The target was an MPN domain-containing protein from Nitrososphaerota, possibly a single domain of it: MIRIPRKVVDELSNDVSRRYPEEACGLLIGRLDSGIRMVRYHVSTKNSHVGERNRRYLIDPLEYMRIEDEAARNGEMVVGVYHSHPDAPAIPSNFDHLNAVPFLSYVILSVSRGRVVEISAWFLNEVAWKLERDLLEVVE

The starting binder was a nanobody: QVQLQESGGGLVQAGGSLRLSCVASGRFFRHRAIVWFRQAPGKERKFVAAIWDDLTTAAESVKGRFTISRDNAKNTVHLQMNSLKPEDTAVYYCHSYFVPGGDDYWGKGTQVTVSS

Here is the predicted structure of the unmutated complex.
Amino acid sequence: MIRIPRKVVDELSNDVSRRYPEEACGLLIGRLDSGIRMVRYHVSTKNSHVGERNRRYLIDPLEYMRIEDEAARNGEMVVGVYHSHPDAPAIPSNFDHLNAVPFLSYVILSVSRGRVVEISAWFLNEVAWKLERDLLEVVE
Amino acid sequence: QVQLQESGGGLVQAGGSLRLSCVASGRFFRHRAIVWFRQAPGKERKFVAAIWDDLTTAAESVKGRFTISRDNAKNTVHLQMNSLKPEDTAVYYCHSYFVPGGDDYWGKGTQVTVSS
């Protein structure tokens, strides 16, 4: 399960809408408490993918490293990644499945004509090696 | 560029132990997830165990028998395999993901054979 504050959900929605029609991406920072990912804030990241950015994303390794190290200095961690699906459902693509790693929540925001229409969370099933739908809880 | 080299495979009797190593060259080792997979002849590649930072997970079939650990100073991940069974016979591969959404790399594999 991943828990995201309403304010952070609104910030994610604004971020991915502004970057439409490209796939937007970024990191979710917080803590892991008893198997629950408690998001505190997000960090928007540049989509560094070479090629069709409306279909794929890549986070620059140096940018990721700096964000992860800063979170660790504050006693926090990367608990997830978010990215947008421009004009496509909030369901993992083959690319998303192939690039999934254990330990992270994957939050997908579907953007239709510049507006977020769906948000979903996914977590890797290590037996099937596929992303499976996870519980997303928006907290006030 | 990351290169991965597995070692420590071999022939062992059932009930025995082996320790696999995956040595990674390249930058950002401590930021990478390292995943062990195995593939028996004619079978699909299957997840065995993974480590990222200080988090670990293992397949149910190997929990309690296999332990994954990391030595960041040597850019090495170890898979300690105890109480080996004939069904553990496979080629074992390490796989490196740059987390998240980054490049991934595979090792060439190391053979583990467990005789009854």
């Amino acid at each position: 399960m991943i828990r995201i504050p309403r304010k952070v959900v609104d910030e994610l929605s604004n971020d991915v809408s502004r970057r439409y029609p490209e796939e937007a991406c970024g990191l979710l920072i917080g803590r892991l408490d008893s198997g629950i990912r408690m998001v505190r804030y997000h960090v928007s990241t540049k989509n560094s993918h070479v090629g069709e950015r409306n279909r794929r994303y890549l986070i620059d390794p140096l940018e990721y490293m700096r964000i992860e190290d800063e979170a660790a200095r504050n006693g926090e961690m990367v608990v997830g990644v978010y990215h947008s699906h421009p004009d496509a459902p909030a369901i993992p693509s083959n690319f998303d499945h192939l690039n999934a790693v254990p330990f992270l929540s994957y939050v997908i925001l579907s953007v239709s004509r510049g507006r977020v229409v769906e948000i979903s969370a996914w977590f890797l099933n290590e037996v099937a090696w596929k992303l499976e739908r996870d519980l997303l809880e928006v907290v006030e | 560029q990351v290169q991965l080299q597995e070692s420590g495979g071999g022939l062992v009797q059932a009930g025995g132990s082996l320790r696999l190593s995956c040595v990674a060259s390249g930058r950002f080792f401590r930021h990478r997830a390292i995943v062990w997979f195995r593939q028996a002849p004619g079978k699909e590649r299957k997840f065995v165990a993974a480590i990222w930072d200080d988090l670990t997970t293992a397949a149910e079939s190997v929990k309690g028998r296999f332990t994954i650990s990391r030595d960041n100073a040597k850019n090495t991940v170890h898979l300690q395999m105890n109480s080996l069974k004939p069904e553990d016979t496979a080629v074992y591969y390490c796989h490196s993901y740059f987390v998240p959404g980054g490049d991934d790399y595979w090792g060439k594999g190391t053979q583990v054979t467990v005789s009854s």

The site spanned a helical face (P61, Y64, M65, E68, D69), a neighbouring loop (N99 to L104), and outlying residues including L32, I59, M77, E126 and W129. The binder's CDR1 lay against the helix, CDR2 around target F103, and CDR3 between helix and loop, while its framework covered W129. Numbering is sequential along each chain, not an antibody scheme. All structures and binding effects here were computed, and none was measured.

## D53L/V99P/G101S

In the starting binder, D53 in CDR2 had no stable partner. In CDR3, V99 lay against target Y64, V101 and L104, and G101 grazed Y57, L58 and N99. Binding-wise, the mutant was predicted to be improved, and it became the running best.

L53 reached target E68, P99 kept only V101, and S101 brushed L58 and I59. Binder H31 gained a hydrogen bond to D69, while Y97 lost one to W129. Removing a negative charge near the acidic E68 may have helped, though no swap was tested alone.

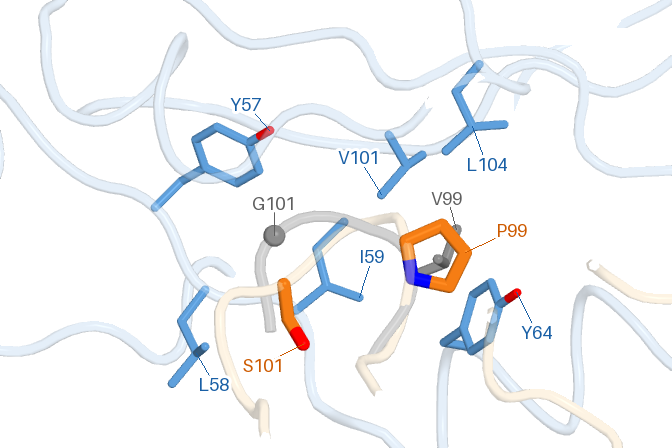
V99P and G101S near target I59, Y64, V101 and L104, with old side chains gray, new ones orange and target residues blue. In every panel, a dashed line is a polar contact in that particular model; only those that persist from model to model count as bonds in the text.

## F28Y/W52L/F98S

Binder F28 rested on target L62 and M65, W52 on M77, V78, F103 and L104, and F98 on P61 and Y64. Against the target, these swaps made for a far worse binder in the prediction, and were dropped.

Y28 kept the same partners, but L52 lost M77 and V78, and S98 only skimmed P61. Shrinking two aromatic side chains probably left hydrophobic surface uncovered.

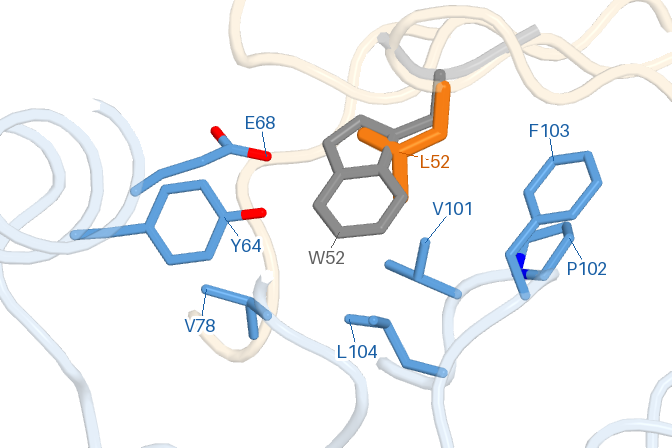
W52L with target Y64, E68, V78, F103 and L104.

## W52Y

Binder W52, in CDR2, lay among the nonpolar side chains of target M77, V78, F103 and L104. By prediction, W52Y left the binder gripping the target more tightly, and it was carried forward.

Y52 stayed on F103 and hydrogen-bonded to target Y64 and E68, while binder L53 took over the contact with M77. Tyrosine probably suited this boundary between polar and nonpolar surface, offering a ring to one side and a hydroxyl to the other.

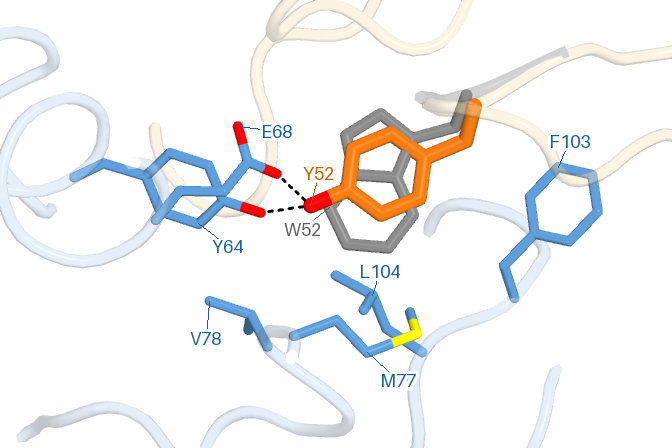
W52Y with target Y64, E68, M77 and F103.

## I51W/L55I

In CDR2, I51 hardly reached target F103, whereas L55 nestled against L32, M77 and F103. Predicted binding was severely impaired, and the running best stood.

The mutant could not be placed reliably on the target, so its contacts explained nothing. Position 51 usually points into a nanobody's core, where tryptophan might have distorted CDR2, but isoleucine at 55 could also have fitted poorly.

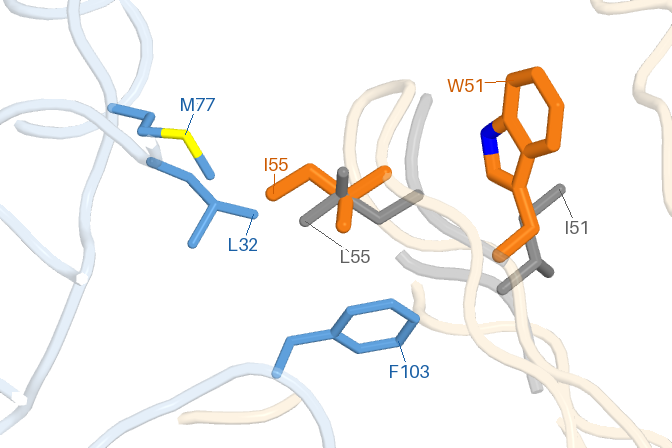
L55I and I51W with target L32, M77 and F103.

## Y97Q/F98I

In CDR3, Y97 touched target V101 and W129, and F98 touched P61 and Y64. The pair of swaps made for a better binder in the model and joined the running best.

Q97 kept V101 and hydrogen-bonded to the backbone of target N99, while I98 held on to Y64. Smaller side chains may have let CDR3 settle more comfortably, although the benefit could not be assigned to either swap.

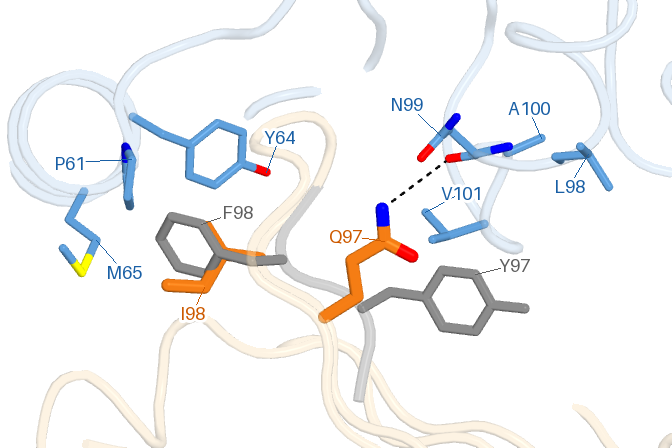
Y97Q and F98I with target P61, Y64, N99 and V101.

## H31F/T57W/I98L

Binder H31 lay on target M65 and E68 and hydrogen-bonded to E68 and D69. T57 met F103 and hydrogen-bonded to E126, and I98 sat on Y64. The mutant was expected to bind much less tightly and was discarded.

F31 and W57 made broad contact, with W57 adding target P102 and F123, but the hydrogen bonds at both positions vanished. L98 shifted from Y64 to P61. Covering acidic groups without satisfying them was a plausible cost.

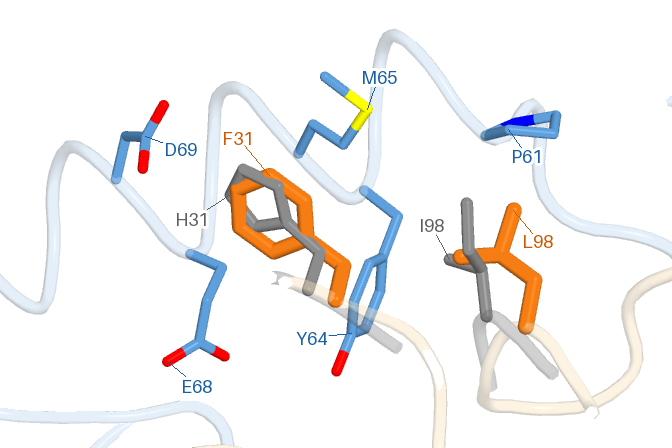
H31F and I98L with target P61, Y64, M65, E68 and D69.

## L55F/S101F

Binder L55 covered target L32, M77 and F103, and S101 in CDR3 leaned on P61. Computed binding was impaired, so neither swap was kept.

F55 retained the leucine's partners, while F101 reached over to target Y57, D96, N99 and Y106. Binder H31 lost its hydrogen bond to D69, and A50 came off P102. The added bulk may have nudged the binder out of position.

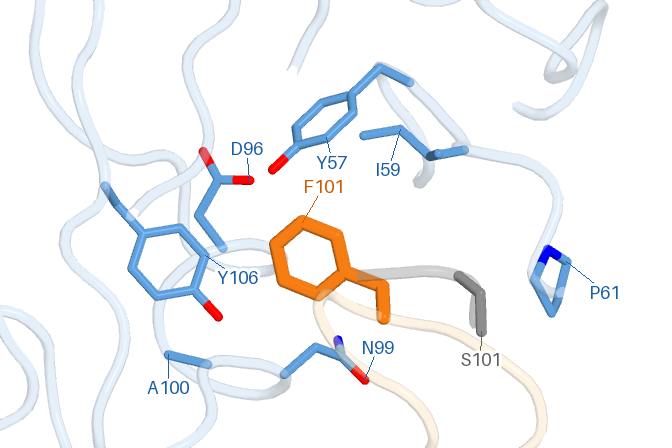
S101F with target Y57, P61, D96, N99 and Y106.

## R32F

R32, in the binder's CDR1, had no lasting contact with the target. The swap made for an essentially unchanged binder in the prediction and was not adopted.

F32 found no partner either, which probably explained the tolerance. Some contacts lapsed elsewhere, including the bond from binder H31 to target D69, without evident cost.

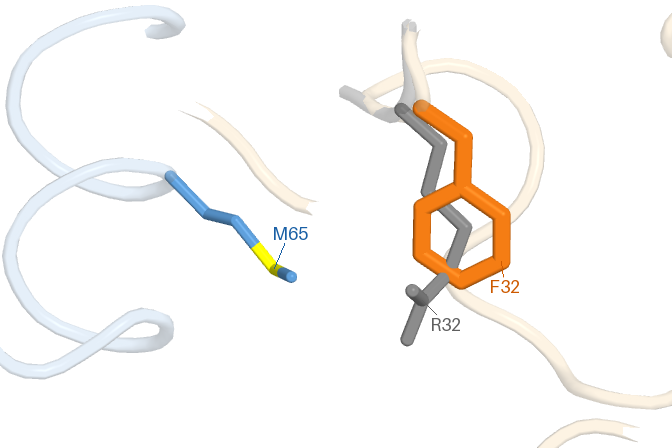
R32F near target M65.

## L55T

Binder L55 bridged the hydrophobic patch formed by target L32, M77 and F103. L55T was predicted to leave the binder holding on far less tightly, and was set aside.

T55 reached only F103, and binder A50 and T57 lost their packing against P102 and E126 respectively. Threonine was probably too short and polar to span the patch. As a lone swap, this was direct evidence that position 55 mattered in the model.

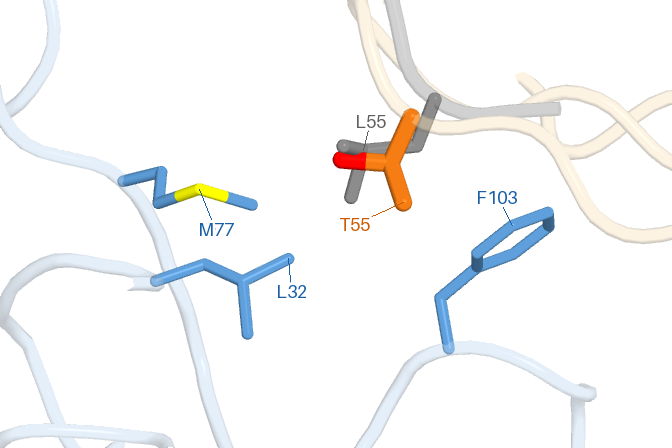
L55T with target L32, M77 and F103.

## I51V

Binder I51 made only glancing contact with target F103. Modelled binding was about unchanged, and the running best kept isoleucine.

V51 grazed F103 in the same way. Losing a single carbon from a side chain that was probably facing inward seemed to matter little.

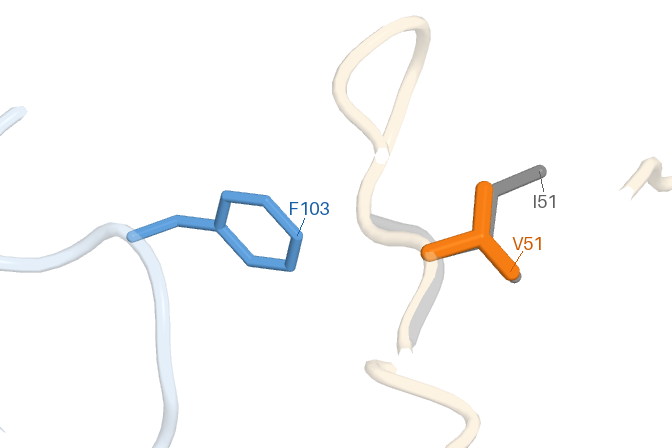
I51V beside target F103.

## Y52R/L55I/A58P

Binder Y52 hydrogen-bonded to target Y64 and E68 and lay on F103. L55 touched L32, M77 and F103, and A58 brushed E126. These CDR2 swaps made for a worse predicted binder and were not retained.

R52 kept Y64 and F103, formed a salt bridge with E68 and bonded to the V78 backbone. However, I55 lost L32, P58 had no steady partner, and binder T57 let go of E126. Those losses may have outweighed the salt bridge, and arginine's own effect remained unknown.

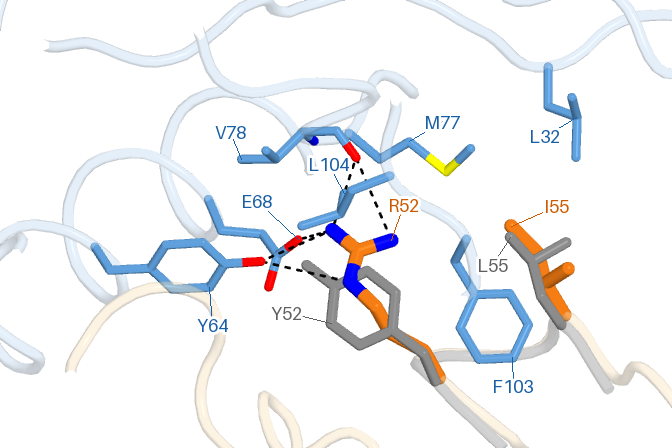
Y52R and L55I with target L32, Y64, E68, M77, V78 and F103.

## F28I

Binder F28, in CDR1, lay across L62 and M65 on the target's helix. F28I was expected to leave binding about as tight as before, so phenylalanine stayed.

I28 kept M65 but lost L62, and binder I98 picked up P61. A hydrophobic side chain on M65 was apparently enough here, without a ring.

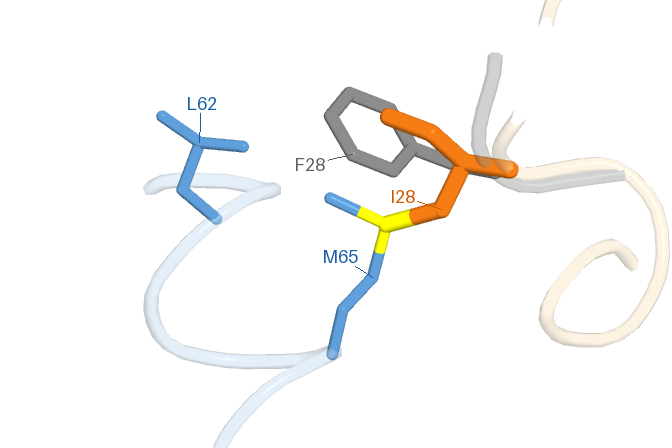
F28I with target L62 and M65.

## F28I/L53D/P99L

Binder F28 contacted target L62 and M65, L53 contacted M77, and P99 by then met Y64, V101 and L104. Binding-wise, the mutant was heavily impaired in the prediction, and the running best was unchanged.

I28 again touched only M65, D53 had no stable partner, and L99 lost Y64. Since F28I alone had been neutral, suspicion fell on the other swaps. Aspartate was a poor match for M77 and the nearby E68, and losing proline may have loosened CDR3.

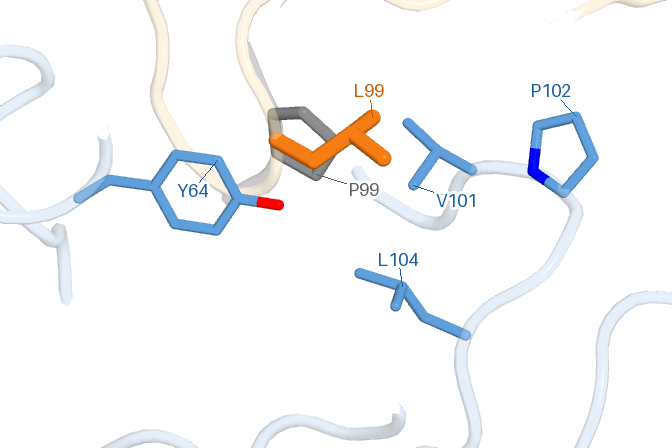
P99L with target Y64, V101, P102 and L104.

## L55K/I98L

Binder L55 sat on target L32, M77 and F103, and I98 on Y64. Together the swaps made for a much worse binder in the model, and both were dropped.

K55 kept only F103, as threonine had, and L98 again traded Y64 for P61. A charge on the hydrophobic patch was a likely cause, though I98L may have contributed.

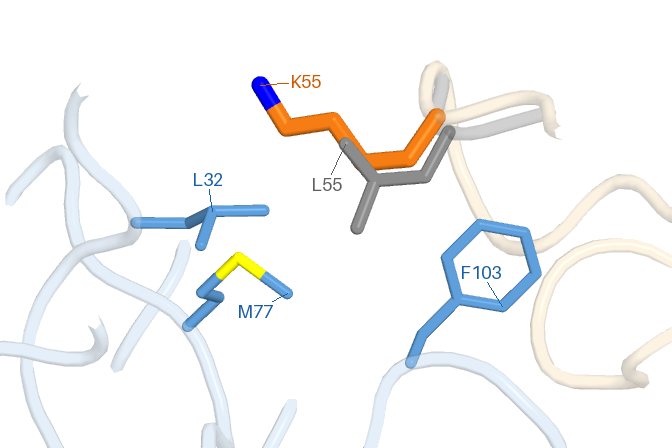
L55K with target L32, M77 and F103.

## Q97R

Binder Q97 touched target V101 and hydrogen-bonded to the N99 backbone. By prediction, Q97R left the binder less tightly bound, so glutamine remained.

R97 bonded to the backbone of target L98 and A100 and lay against N99 and V101. These richer contacts did not explain the decline. Partly burying a charge with no acidic partner may have cost more than the bonds returned.

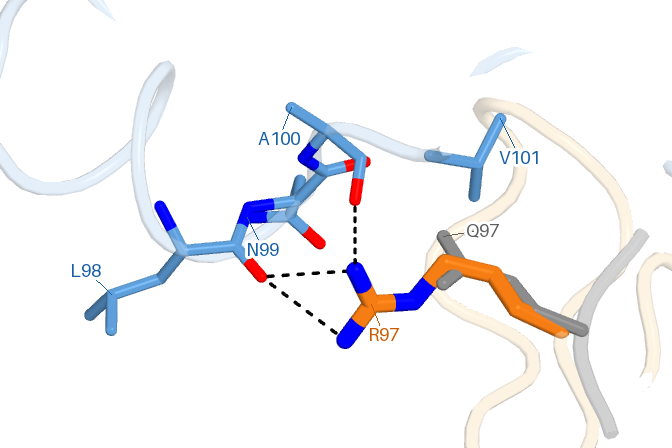
Q97R with target L98, N99, A100 and V101.

## P100A

Binder P100, in CDR3, touched target Y57, I59, Y64 and V81, and shared a backbone hydrogen bond with I59. Predicted binding was improved, and the swap was kept.

Binder A100 preserved that bond and the packing on I59 and V81, but gave up Y57 and Y64. Binder I98 gained P61, while Q97 lost its bond to N99. The contacts alone did not account for the gain, though a smaller, less constrained residue may have eased the backbone pairing.

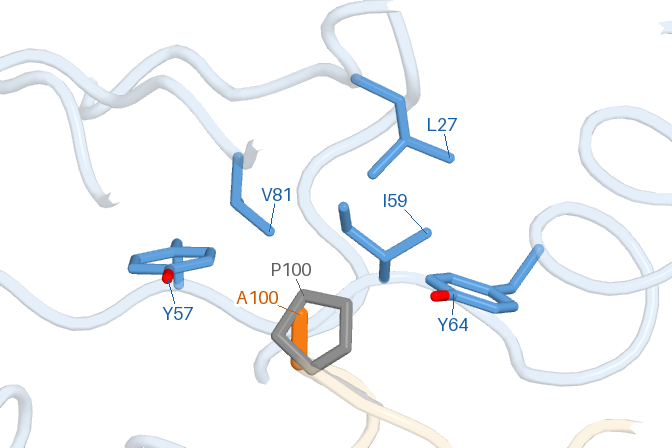
P100A with target Y57, I59, Y64 and V81.

## What the target wants

The best design overall combined W52Y/D53L/Y97Q/F98I/V99P/P100A/G101S. It had a confidently modelled interface and was predicted to bind far better than the start: QVQLQESGGGLVQAGGSLRLSCVASGRFFRHRAIVWFRQAPGKERKFVAAIYLDLTTAAESVKGRFTISRDNAKNTVHLQMNSLKPEDTAVYYCHSQIPASGDDYWGKGTQVTVSS

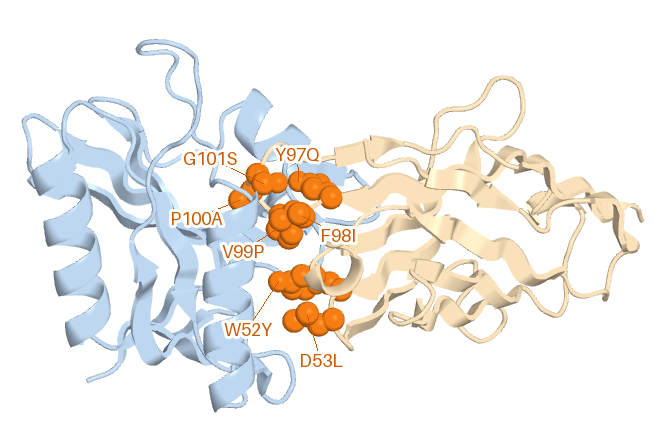
The final complex, with the target pale blue, the binder pale orange and side chains that differ from the start as orange spheres.

In CDR2, the predictions favored leucine at 55 spanning target L32, M77 and F103, and tyrosine at 52 joining F103 to the polar groups of Y64 and E68. In CDR3, they favored alanine over proline at 100, paired with the target's I59 backbone, and glutamine over arginine at 97. Binder L53 on M77, I98 on P61 and Y64, and P99 against Y64, V101 and L104 were supported only in combination.

Binder H31 and T57 supplied hydrogen bonds to target E68 and E126. The salt bridge from R30 to target D69, and the framework's F37 and F47 on W129, persisted but were never varied. Binder positions 28, 32 and 51 tolerated the single swaps tried.

The predictions argued against a short polar residue at 55 and, less directly, against lysine there, aspartate at 53, and large aromatics at 31, 51, 57 or 101. Extra contacts were no guarantee of better predicted binding. The favored designs covered the hydrophobic patches, gave the acidic groups hydrogen-bond partners and kept CDR3 side chains compact.